# Side-chain edits to a minibinder against a SnoaL-like protein

The target was a SnoaL-like domain-containing protein from Pseudonocardiaceae. Its site lay almost entirely on β-strands, where hydrophobic and aromatic side chains sat alongside charged ones.

Target sequence: MGASGDVVRQAYDVFGRGEIDQFIKLLDDSVEWNIPAELPYGGIYRSPEAVVEMMSTISNYYLTRNLEITSFDELDDLVVVRGRHFGKVTDGRDYDAGFAAFFTVHAGRIATMREYVDPGKVILVLDSLKTENAGR

Starting binder, 75 residues: SLENIDFEELMAEIEEAREKLARIVAIARELAEINGDKAVREYPDGSYTLTMGDLVVRLSLREYAEKVLARRAAQ

Here is the predicted structure of the unmutated complex.
Amino acid sequence: MGASGDVVRQAYDVFGRGEIDQFIKLLDDSVEWNIPAELPYGGIYRSPEAVVEMMSTISNYYLTRNLEITSFDELDDLVVVRGRHFGKVTDGRDYDAGFAAFFTVHAGRIATMREYVDPGKVILVLDSLKTENAGR
Amino acid sequence: SLENIDFEELMAEIEEAREKLARIVAIARELAEINGDKAVREYPDGSYTLTMGDLVVRLSLREYAEKVLARRAAQ
């Protein structure tokens, strides 16, 4: 695994351990972090502080959120990670969603991330949470 | 000899890169199909452009191989 892959794997490792100060050091100051807009925490986040703030809200939607990385491919400055997130959403329903994340790494820091998620597995489940909350 | 080892190591690294490129392109095409967009363009010279929203990445095995050669020449 090359240097770009090491950065991305370290990012997943430190975030999974809750080491947010270490995670933010792996992000370029002008990072572009793109989460599908269909997710309640989706959007394009354009600074390390914005990314971390968004990530702090993810737990609002999940009782548990586990990660399995199923593939990790690197060429030059591009790293592509496939995996799945699974667990329970806040109303207790199970979810299990495949994702793919495309990273570019420049000068030892993540410059961009674009995530794709399986739309039928998590977006529909989270949309029903929004409907339930709004229906109050 | 050292020349044989260096050439074999070079070709192995380039072949590994070719396999990585193929896997990355296959993933991008799968995602483009699922999301109903045209995220992957292949060019006659064997290079690719991946378009993922505002992110555009150009991938070329030839250009990568030139970087590998330059890196090994600097060692």

The starting binder met this surface through its first helix, its second and third strands, and its second helix. All structures and outcomes described here were computed from a model and have not been verified by measurement. Each round made an edit to the best design so far, and edits were carried forward only where stated.

## The first helix and the outlying positions

In round 1, K20R was computed as positive for binding relative to the start and was kept. The lysine, on the first helix, had only grazed target E74, whereas arginine hydrogen-bonded to that residue's backbone, probably anchoring the helix. Elsewhere, binder M52 gained a backbone hydrogen bond to target R114, and binder L55 left target T112.

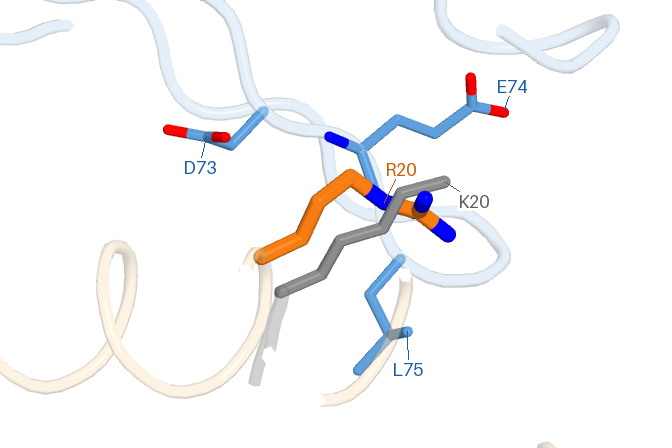
K20R near target D73, E74 and L75, with the old side chain gray, the new one orange and target residues blue. Throughout, dashed lines are the polar contacts of just the one model drawn; the description keeps to bonds found in a majority of the models.

According to the model, I27T in round 2 likely enhanced binding, and it was carried forward. At this first-helix position, isoleucine had rested against target V80, R82 and F102; threonine gave up V80, while binder A28 settled against target F102. A smaller, polar side chain may have sat more comfortably beside the charged R82.

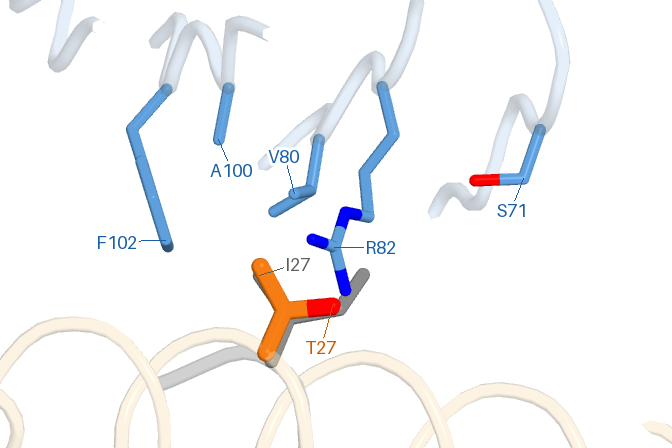
I27T among target V80, R82, A100 and F102.

With I5V in place for round 3, the binder was predicted to bind about the same. Neither side chain made lasting contact with the target from this loop, so the lost methyl group had no evident role.

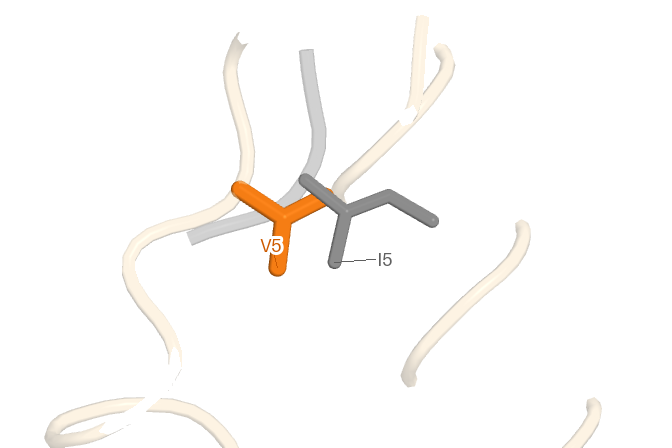
I5V, with no target residue close enough to draw.

T27W, in round 4, was a large predicted loss for binding. Tryptophan still lay against target R82 but lost target F102, and binder R23 stopped packing against target D73. The bulky ring probably kept the first helix from seating properly.

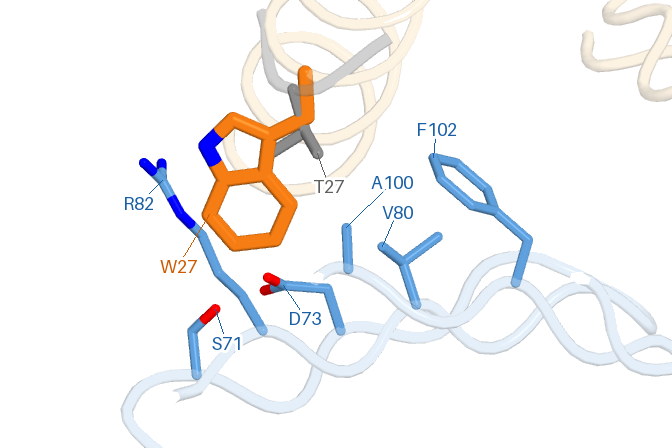
T27W among target D73, V80, R82 and F102.

Round 5 tried the reversal R20K, and its modelled effect was unfavorable for binding. Arginine had leaned on target D73 and hydrogen-bonded to the backbone of target E74, while lysine only brushed them. Since both are cationic, positive charge alone seemed insufficient here.

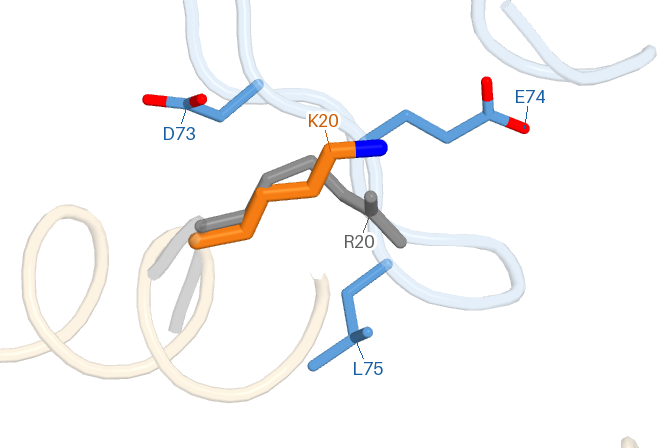
R20K beside target D73, E74 and L75.

In round 6, the sequence containing P44G was predicted to bind with about unchanged tightness. This binder loop position had no stable target contact before or after, and the extra flexibility expected of glycine made no apparent difference.

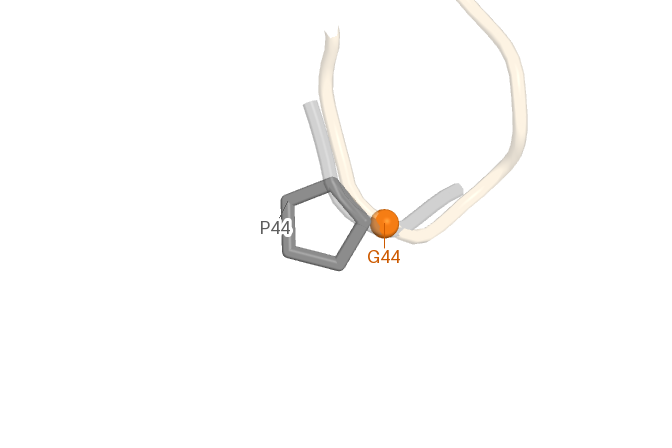
P44G, with no target residue within drawing range.

Computed against the best design so far, V68A in round 7 was positive for binding and was kept. Neither residue engaged the target steadily from this spot on the second helix, so the contacts did not explain the improvement.

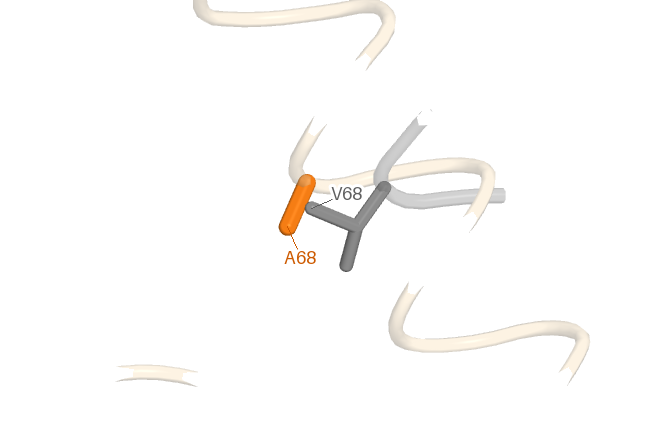
V68A, with no target residue near enough to show.

## Around the target's aromatic patch

In round 8, the model suggested that M52L likely had little effect on binding. Methionine, on the binder's second strand, had packed against target F102 and R114. Leucine covered target F102 and Y116 and made a backbone hydrogen bond to R114, so either hydrophobic side chain appeared adequate.

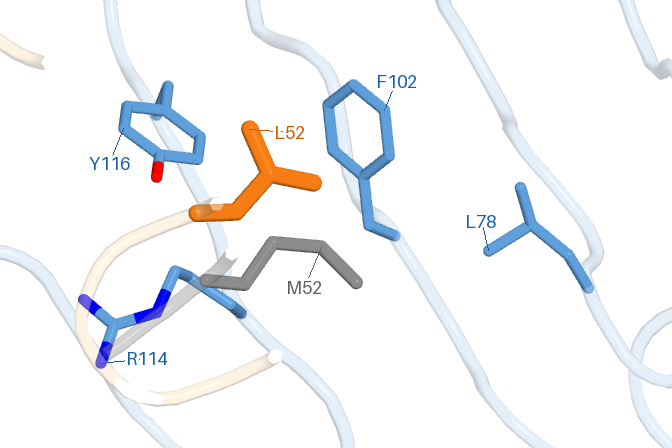
M52L among target L78, F102, R114 and Y116.

With N35W in round 9, the binder was expected to hold the target about as well as before. The loop asparagine had skimmed target Y116, whereas tryptophan lay against target F102. The new aromatic contact brought no clear net benefit.

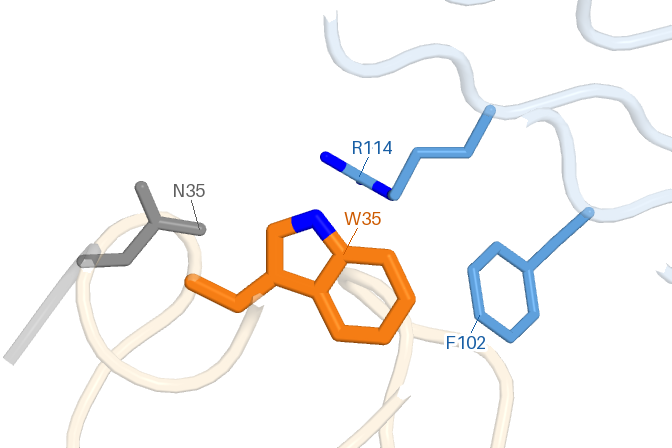
N35W near target F102 and R114, with the old binder laid onto the new pose.

L50I, in round 10, was binding-neutral in the model. From the second strand, both isomers made only glancing contact with target L78 and F102, consistent with their matching size and hydrophobicity.

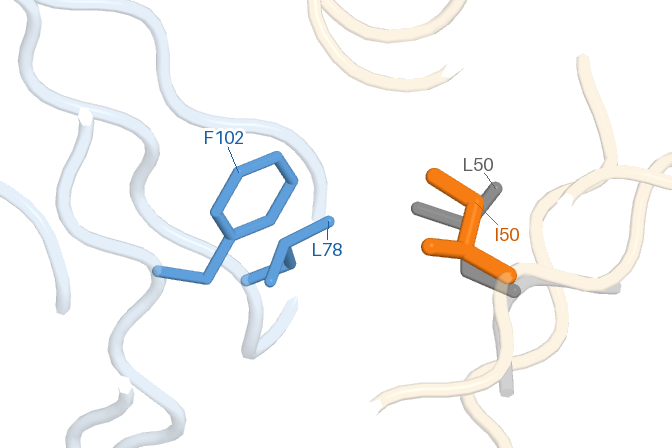
L50I beside target L78 and F102.

For L50F in round 11, the predicted effect was unfavorable for binding. Phenylalanine made fuller contact with target L78 than leucine had, but binder V57 lost its own hold on that residue. The ring may have crowded its neighbors, outweighing new contacts such as that of binder L31 with target A100.

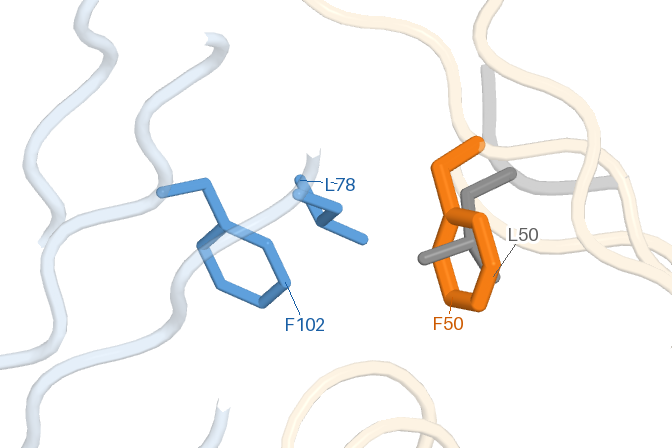
L50F beside target L78 and F102.

The sequence containing L50K, in round 12, was predicted to bind far more loosely. Lysine lost even the light contact with target L78 and F102. That small change hardly explained so large a drop; a charge in hydrophobic surroundings may also have disturbed the binder's own packing.

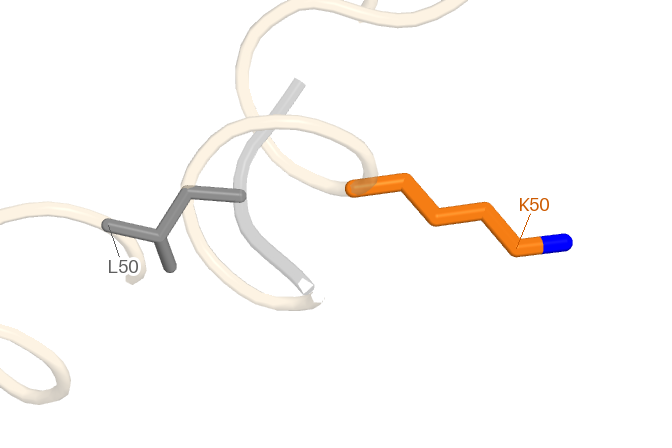
L50K, with the old binder laid onto the new pose and no target residue close enough to draw.

## The first helix and the binder's strands

In round 13, R23D was computed as strongly negative for binding against the best design so far. The first-helix arginine had packed against target D73 and formed a salt bridge with it. With aspartate, the model could not place the binder reliably, leaving the new contacts unknown. Replacing an attractive pair with facing negative charges was the likely cause.

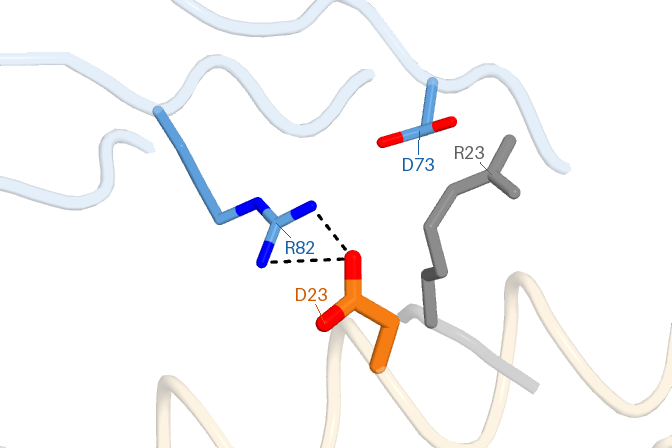
R23D near target D73 and R82.

By the model's account, K38V in round 14 likely enhanced binding, and it was carried forward. Lysine, on the first strand, had made no persistent target contact, but valine rested on target Y116. Binder M52 also gained packing on Y116 and a backbone hydrogen bond to target R114, while binder T27 and A28 came away from target F102. A compact hydrophobe that favors strands may have helped the binder settle toward the tyrosine.

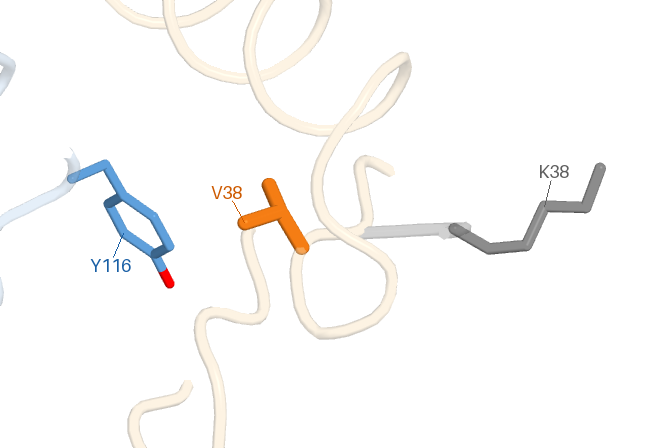
K38V beside target Y116, with the old binder laid onto the new pose.

With I24N in place for round 15, predicted binding was far worse. Isoleucine had bridged target D73 and V80 from the first helix, and asparagine retained only V80. An amide on this largely hydrophobic spot probably gave up water without finding good hydrogen-bond partners.

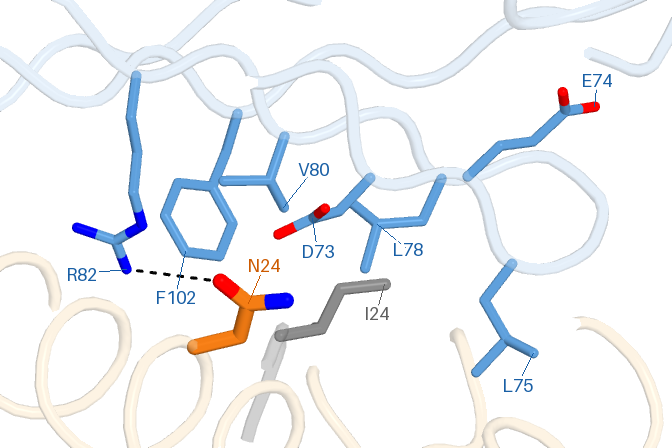
I24N among target D73, L75, L78 and V80.

E30D, in round 16, was modelled as binding-neutral. Both acids formed a salt bridge from the first helix to target R82, whose long, flexible side chain could presumably accommodate the shorter partner.

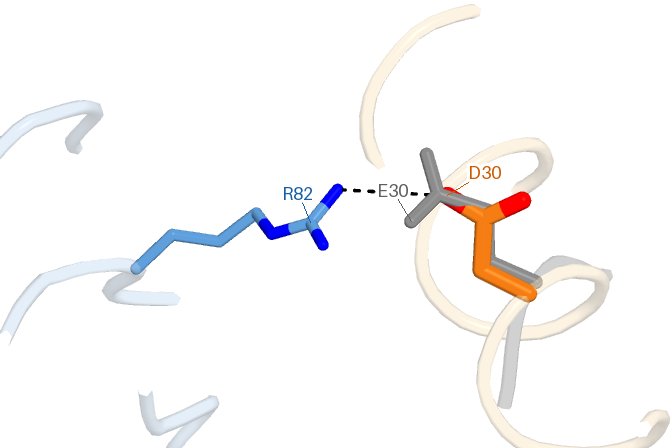
E30D beside target R82.

Round 17 tried R20Q, and the computed effect was neutral for binding. Like arginine, glutamine lay against target D73 and hydrogen-bonded to the backbone of target E74. Taken with the lysine results, this suggested that those contacts mattered more than charge.

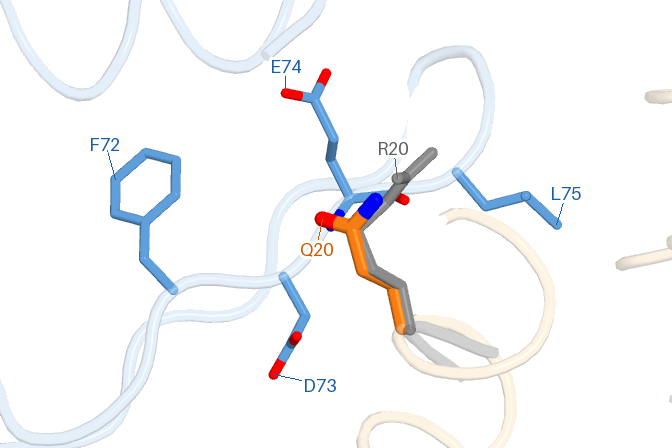
R20Q near target F72, D73, E74 and L75.

In round 18, the sequence containing T27Q was predicted to bind more loosely. In the best design so far, threonine both packed against target R82 and hydrogen-bonded to it; glutamine kept only the packing. With isoleucine and tryptophan also behind threonine, the position seemed to suit a small side chain with a well-placed hydroxyl, and polarity alone was not enough.

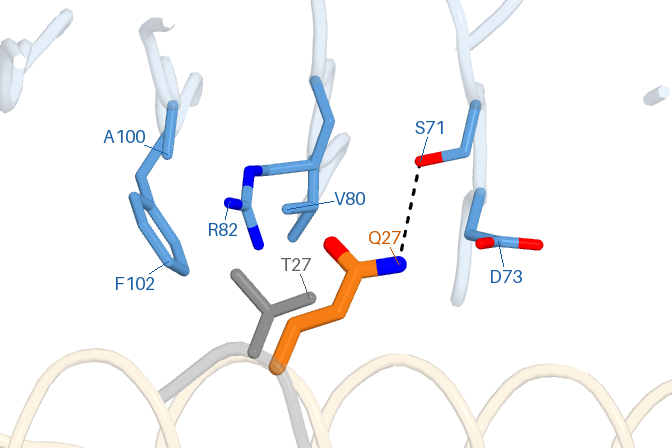
T27Q among target D73, V80, R82 and F102.

Compared with the best design so far, M52G in round 19 was computed as negative for binding. Glycine preserved the backbone hydrogen bond to target R114 but lost the packing on target F102 and Y116, and binder D37 also stopped packing on Y116. Since leucine had been tolerated, hydrophobic bulk appeared to be what was missing.

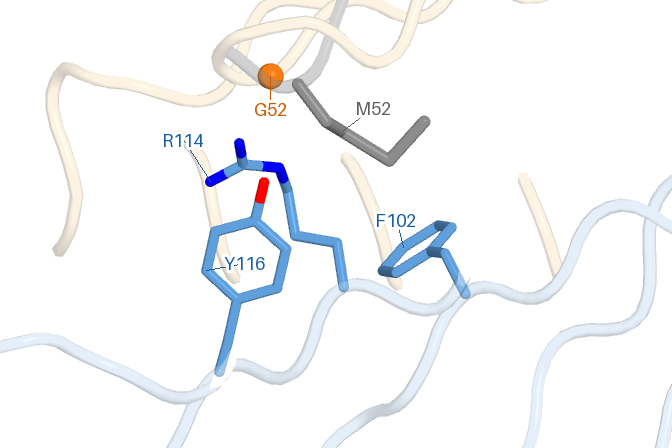
M52G among target F102, R114 and Y116.

## The interface as a whole

The best design overall carried K20R+I27T+K38V+V68A. It was predicted to bind far better than the start, and its interface was modelled with confidence.

Final sequence: SLENIDFEELMAEIEEARERLARIVATARELAEINGDVAVREYPDGSYTLTMGDLVVRLSLREYAEKALARRAAQ

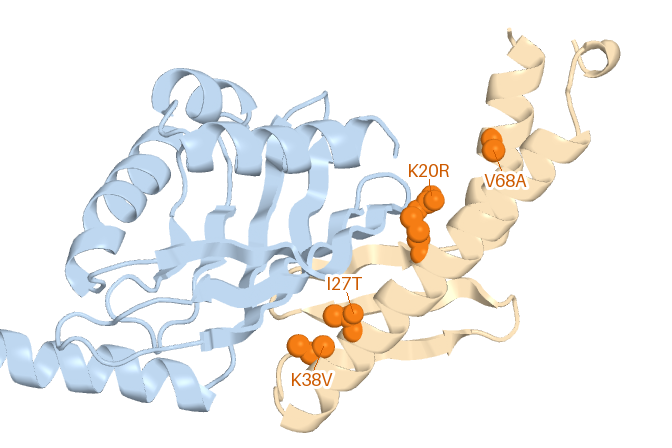
The whole final complex, with the target pale blue, the binder pale orange and side chains that differ from the start as orange spheres.

Along the binder's first helix, the predictions favored polar contacts around a hydrophobic center. Position 20 suited arginine or glutamine, reaching the backbone of target E74. Binder R23 paired with target D73, and either acid at position 30 paired with target R82. Between them, the model preferred a hydrophobic isoleucine at 24, over target V80, and a small threonine at 27.

On the binder's strands, the predictions favored aliphatic side chains: valine at 38 against target Y116, methionine or leucine at 52 across target F102 and Y116, and leucine or isoleucine at 50. Binder L31 also covered those aromatics, and binder L21, V57, L59 and Y64 covered the patch formed by target L75 and L78. Binder D37 and K67 formed salt bridges with target R114 and D76, respectively. These supporting positions were never edited, so their preferences remained untested.

The changes to avoid in the binder, by these predictions, were an acid at 23, a polar amide at 24, lysine at 20, longer or bulkier side chains at 27, a charge or aromatic ring at 50, and removal of the side chain at 52.